Side-chain swaps in a nanobody designed against a Burkholderia DjlA-domain protein

Our target is a co-chaperone DjlA N-terminal domain-containing protein from Burkholderia.

Its sequence, possibly a single domain: MRSYPQNSPQAAARIVALMLVADGHVDRREEQVIEALDVYGQLGLDAAQFARIMKDLHEDRQTSHFHATSHLGATTVNMLTHEIDAPILRRKVLQLCFAVIAADGFLADGEIETIRLILNAWAPSST

The starting nanobody, numbered sequentially along the chain: QVQLQESGGGLVQPGGSLRLSCAASGTVSEYTLMGWYRQAPGKERELVASILSDVGTNYAESVEGRFTISRDNVKNTLYLQMNSLKPEDTAMYYCRDFVSDSWGQGTQVTVSS

The two are predicted to dock like this:
């Protein structure tokens, strides 16, 4: 995984992007929610910058031998969540993630596990 | 860990209402994702509704518009307001805290025609 600056728009966008691909690919409903909520603009990016983040995430996951399992997902989530420590940005990221995964009125198991890992990583008293 | 205790289940006629409660105790995270599941006899447990802190809610299609999930942060209590109840809503209802992966013991809801 490449590194982004702490609390950068790119670091935040990559967590949302990871949520979008948690079950393998982005579906049409998720794309429609991204556009309707102006996900890119809320993160301080445009559509081309977000597409670059998605492409880079895909490439970084392809060069890893471990990305196909939930344990590998936990390692990835822990790496990415460490780039965000500002409480306001964490809340924004969680808002966008939940809105996107809830778009079809159903939470897939992979989405549930991914968001659980994010919440555990950002829990102030969790060990 | 988090300990969860459900209450508020019972027997109700079709079209009636019930309000389920889930009291949470123990270590409580600043960011909480909680939900209600149900399991009818002979069926798999299914997610009915979920809530992420004060961020958002989500509902299964079968209960959209009839059920409302909410949380009282002061009491650390999760609620499920169930309106316009139908016989197919008959199930054991369980509260879950996703962060700690904790479950309650369940409360029975029976909607009899």

Every structure and every effect on binding here is predicted by computer rather than measured.

We begin with V55H, in the binder's CDR2, where the valine rests against target Q95. V55H is a large predicted loss for binding. The variant has no reliable placement on the target, so we can only infer that a rigid, polar ring suits this spot poorly.

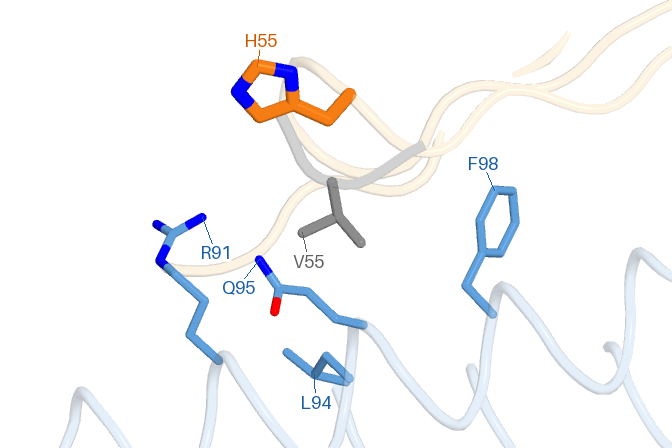
V55H overlaid on the parent's pose, with the old side chain gray, the new one orange, and target R91, L94, Q95 and F98 blue. These views use one predicted model apiece and draw its polar contacts as dashes; only those that persist from model to model count as bonds in the text.

Here we examine R96K, in CDR3, where the arginine just grazes target I112. Predicted binding is diminished by it. The lysine keeps the charge but makes no lasting contact, so arginine's reach or shape may matter. We keep R96.

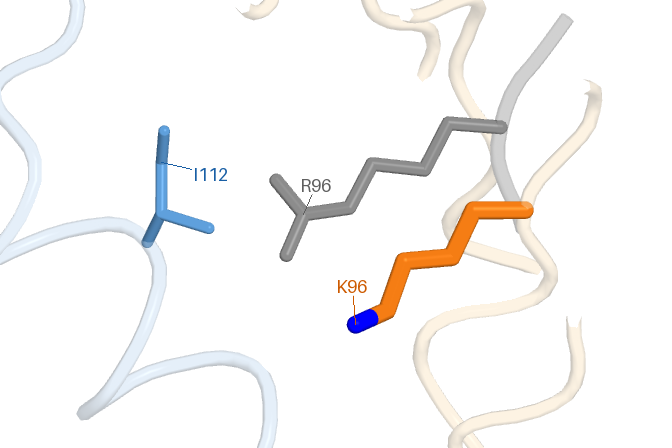
R96K beside target I112.

Binder T57, in CDR2, brushes the target's F98. When T57V is introduced into the parent sequence, our best design so far, modelled binding is left essentially unchanged. The similarly shaped valine makes the same glancing contact, suggesting that the hydroxyl matters little. The threonine stays.

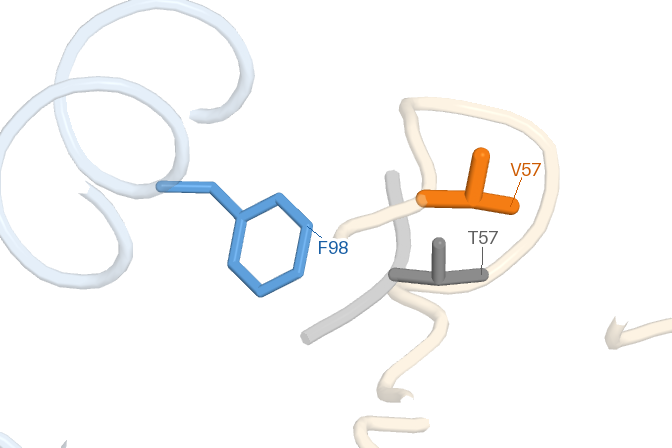
T57V beside target F98.

Now take D54E + F98R. Binder D54 forms a salt bridge with target R91, while the binder's own F98, in CDR3, lies against target I112 and makes a backbone hydrogen bond to R116. What this variant does to predicted binding is reduce it sharply. No convincing complex emerges. A longer acid might misalign the salt bridge, and arginine puts charge beside a hydrophobic residue, but we cannot separate those effects.

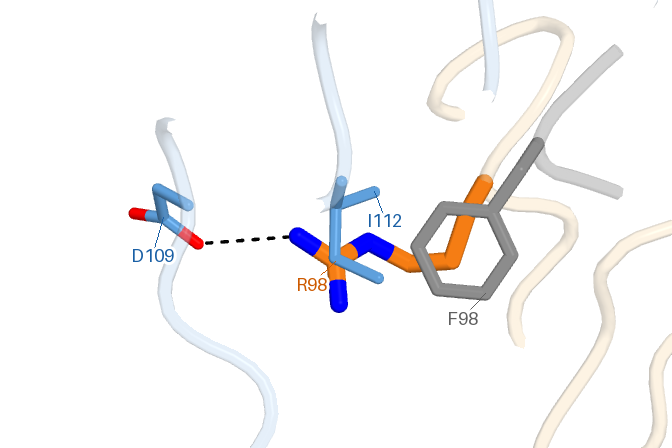
The binder's F98R swap near target D109 and I112.

The change is G56L, at a CDR2 glycine lightly touching target F98. The expected hold on the target is much looser. The binder finds no dependable position; perhaps leucine lacks room, or the loop needs glycine's backbone freedom.

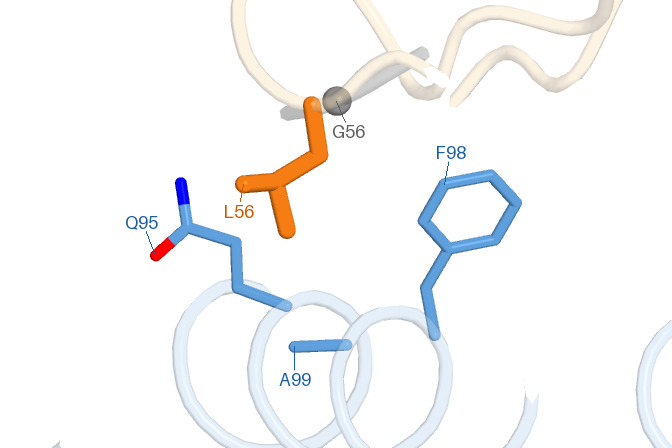
G56L with target Q95, F98 and A99.

In Y31S + L33I + V55K, we replace a CDR1 tyrosine lying against target L94, L119 and W122, a CDR1 leucine on L119, and the valine on Q95. The combination is a large loss for computed binding, and the arrangement of the complex becomes uncertain. Removing an aromatic ring from a hydrophobic patch is a plausible cost, although any of the swaps could contribute.

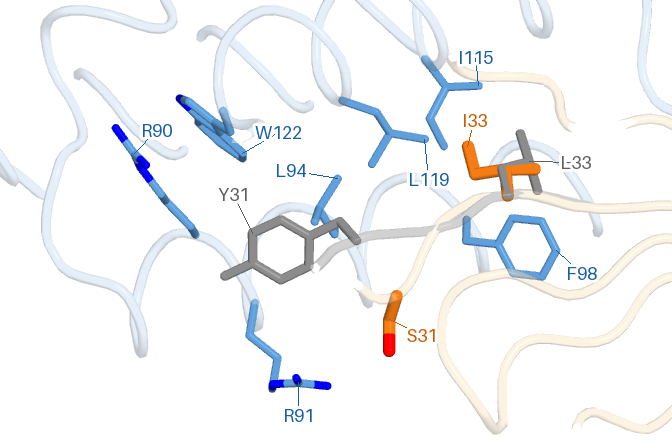
Y31S and L33I overlaid on the parent's pose, near target L94, F98, L119 and W122.

Here we look at T27I + I51V + N58G. Binder T27 and I51 have no stable target contacts, while N58, in CDR2, sits against target A102 and G105. Predicted binding is enhanced. I27 still has no steady partner, V51 grazes target F98, and G58 grazes that ring and A102. Elsewhere, binder L47 gains contact with target F106, binder F98 meets L107, and D54 adds a backbone hydrogen bond to R91. Removing the asparagine may let the surfaces settle together, but no swap is isolated. This becomes the parent sequence.

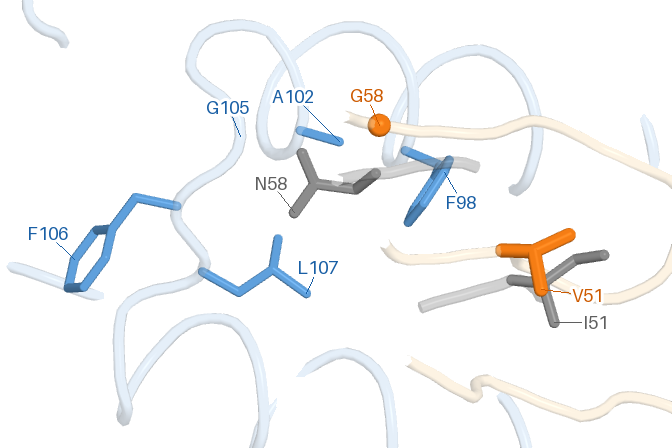
N58G and I51V with target F98, A102, G105, F106 and L107.

Consider Y31L + D54V + G58R. Binder Y31 covers target L94 and L119, D54 holds R91 by a salt bridge and a backbone hydrogen bond, and G58 skims target F98 and A102. When these swaps enter the parent sequence, modelled binding is greatly weakened. With no trustworthy structure, we can only suspect the lost charge pair, the lost ring or crowding by the arginine.

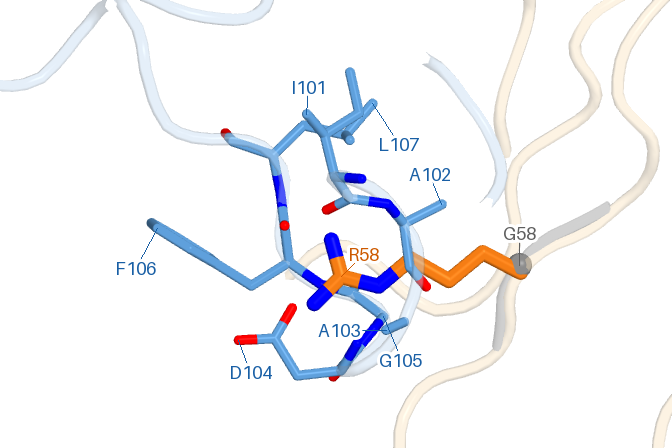
G58R overlaid on the parent's pose, beside target residues I101 through L107.

L33R + D54S alters the leucine now resting on target F98 and the aspartate paired with R91. What this variant does to expected binding is cut it severely. Its position on the target is unresolved. It probably suffers from placing a charge in hydrophobic surroundings, from giving up the salt bridge, or from both.

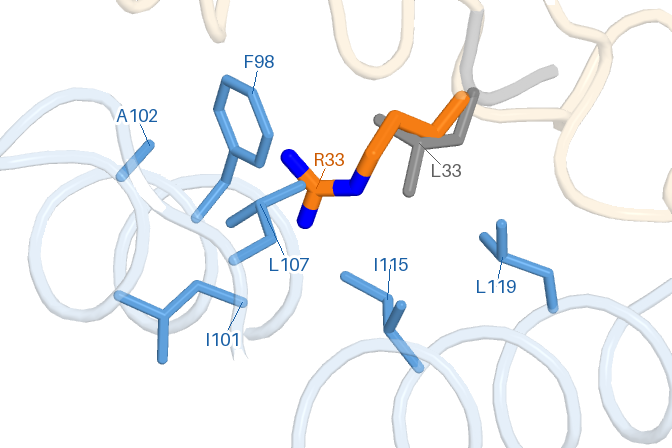
L33R overlaid on the parent's pose, among target F98, L107, I115 and L119.

The next change is L33V + F98L + V99K. Binder L33 meets target F98, binder F98 meets L107 and I112, and V99 makes a backbone hydrogen bond to target R116. The predicted hold is far looser. The binder shifts, putting V33 against target I115 and L119 and L98 against I112 and R116, while K99 only skims L119, N120, A123 and P124. Binder Y31 gains target R91 and D101 gains R116, but E30 loses P124, L47 loses F106 and L52 loses L119. The new contacts apparently fail to replace the old fit.

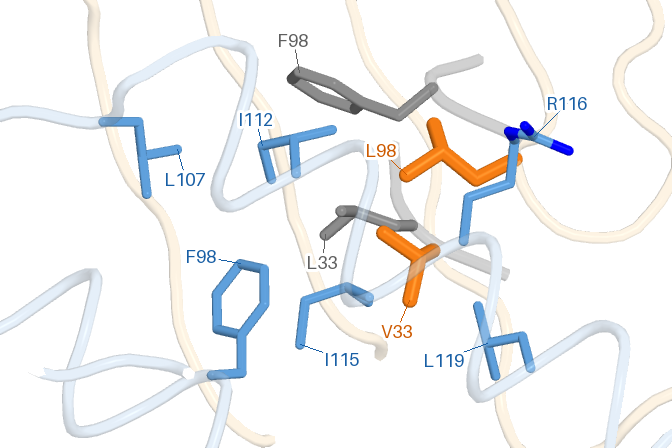
The binder's F98L and L33V swaps with target F98, L107, I112, I115, R116 and L119.

With E30L + G58S, we replace a CDR1 glutamate lying against target P124 and the glycine that skims target F98 and A102. The pair is a predicted gain for binding. L30 merely brushes target A123, whereas S58 nestles against target F98 and A102 and hydrogen-bonds to the A102 backbone. That makes the small, polar serine the more visible explanation, though L30 may contribute. Both swaps join the parent sequence.

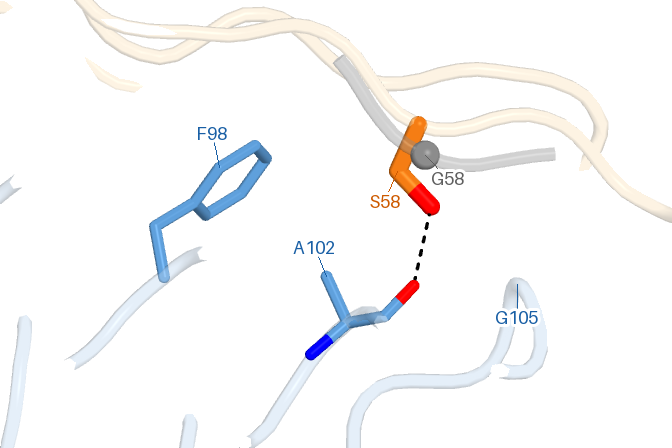
G58S with target F98, A102 and G105.

Here we examine Y31L + V55F + S100T. The tyrosine covers target L94 and L119, the valine meets Q95, and the CDR3 serine has no regular partner. Computed binding is greatly diminished, and no clear binding geometry remains. Losing the tyrosine and putting a ring at position 55 both echo earlier setbacks, but neither can take the blame alone.

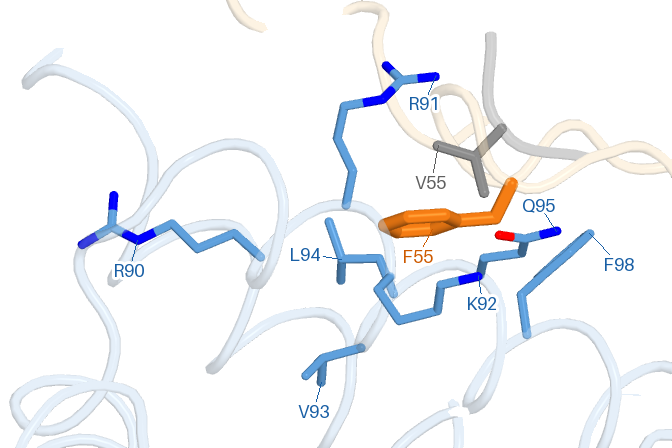
V55F overlaid on the parent's pose, near target R91, L94, Q95 and F98.

V28N + Y31E changes two CDR1 residues, the valine against target S126 and the tyrosine against L94 and L119. When they are introduced, predicted binding is weakened. N28 makes no persistent contact, E31 only grazes L119, and binder L52 loses target L94. Thinner hydrophobic coverage is the likely cost.

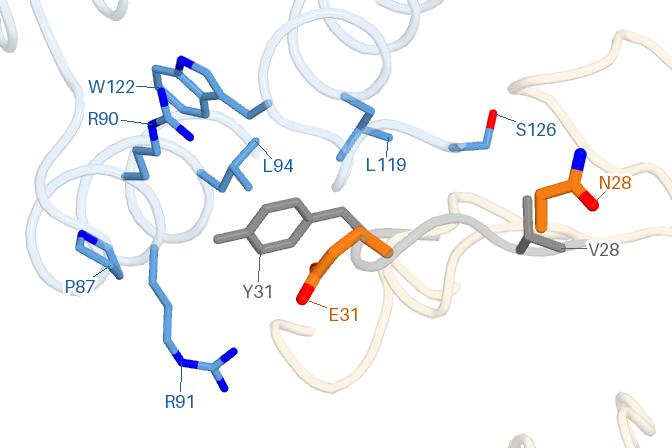
Y31E and V28N with target R91, L94, L119, W122 and S126.

Now V55L, on its own, replaces the valine resting on target Q95. What this variant does to modelled binding, relative to the parent sequence, is improve it. Leucine keeps Q95 and also reaches R91 and L94 along the target helix. Compare histidine at this position: extra size seems welcome when it comes as a flexible aliphatic chain. We carry L55 forward.

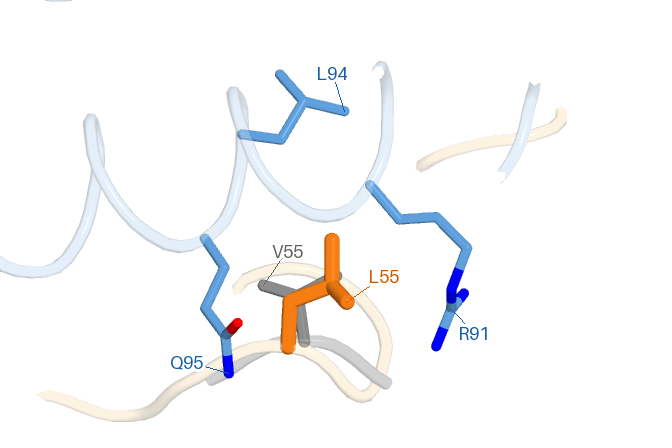
V55L with target R91, L94 and Q95.

The change here is S50V, at a CDR2 serine in light contact with target F98 and L107. The expected hold is looser. Valine presses against both and reaches I112, but the binder shifts. Its L33 trades target F98 for R116, its S58 loses the hydrogen bond to A102, and its F98 leaves L107. More contact at one position seems to cost the fit around it, so serine stays.

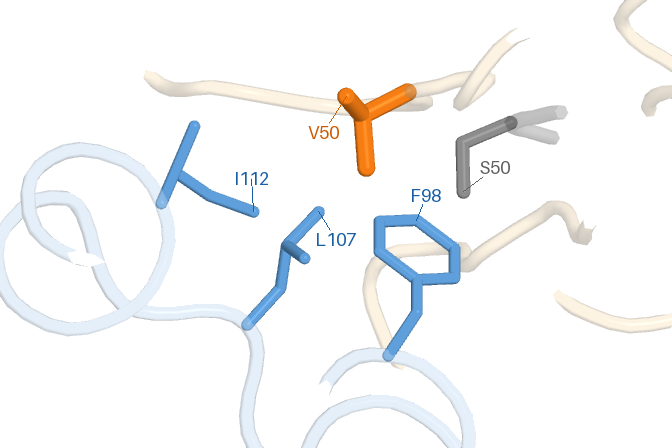
S50V with target F98, L107 and I112.

We turn to Y31E alone, with the tyrosine now lying across target R91, L94 and L119. Y31E is a predicted loss for binding. Glutamate forms a salt bridge with R91 but gives up both leucines, suggesting that the ring's hydrophobic coverage is worth more than another charge pair.

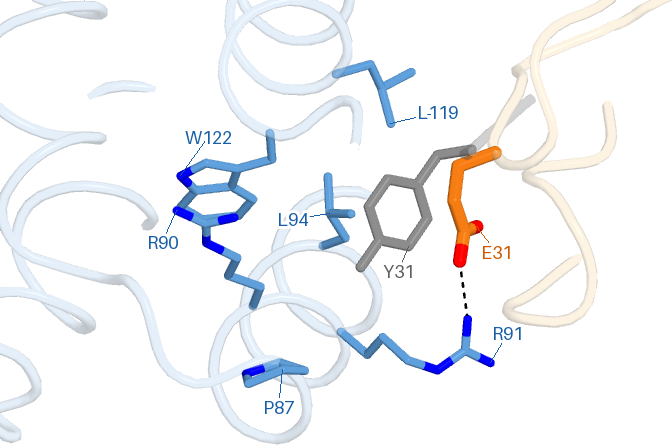
Y31E with target R90, R91, L94, L119 and W122.

The best design therefore carries T27I + E30L + I51V + V55L + N58S, with position 58 reached by way of glycine. It is predicted to bind far better than the start, and its interface is modelled with confidence.

Its sequence: QVQLQESGGGLVQPGGSLRLSCAASGIVSLYTLMGWYRQAPGKERELVASVLSDLGTSYAESVEGRFTISRDNVKNTLYLQMNSLKPEDTAMYYCRDFVSDSWGQGTQVTVSS

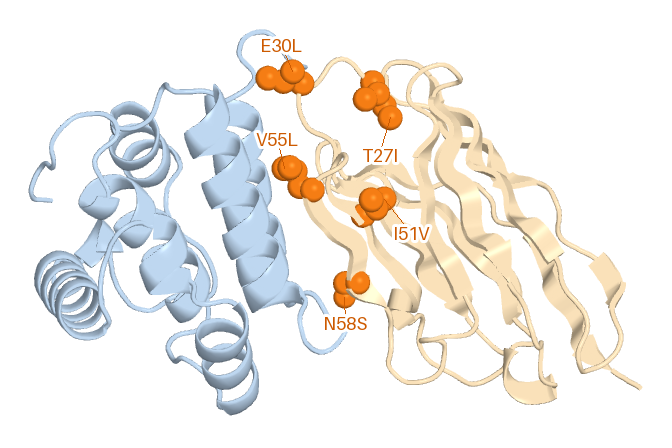
The whole final complex, with the target pale blue, the binder pale orange, and side chains that differ from the start as orange spheres.

So what does this target want? The predictions favor hydrophobic coverage with a few well-placed polar contacts. Binder Y31 and L52 cover target L94 and L119, while L33 and L52 meet target F98. Framework L47 lies against target F106 and L107, and the binder's F98 against L107 and I112. Around these, the favored design has an aspartate at 54 paired with target R91, a leucine at 55 along the helix, and a small serine at 58 bonding to the A102 backbone. Binder F98 and V99 add backbone hydrogen bonds to target R116. Arginine is preferred to lysine at 96 despite ending up near the like charge of R116, which the contacts do not explain.

The predictions argue against trading the ring at 31 for an acid, putting histidine at 55, or adding hydrophobic bulk at 50 or 56. Less directly, because those swaps come in combinations, they also argue against replacing D54 or placing a charge at binder positions 33 and 98.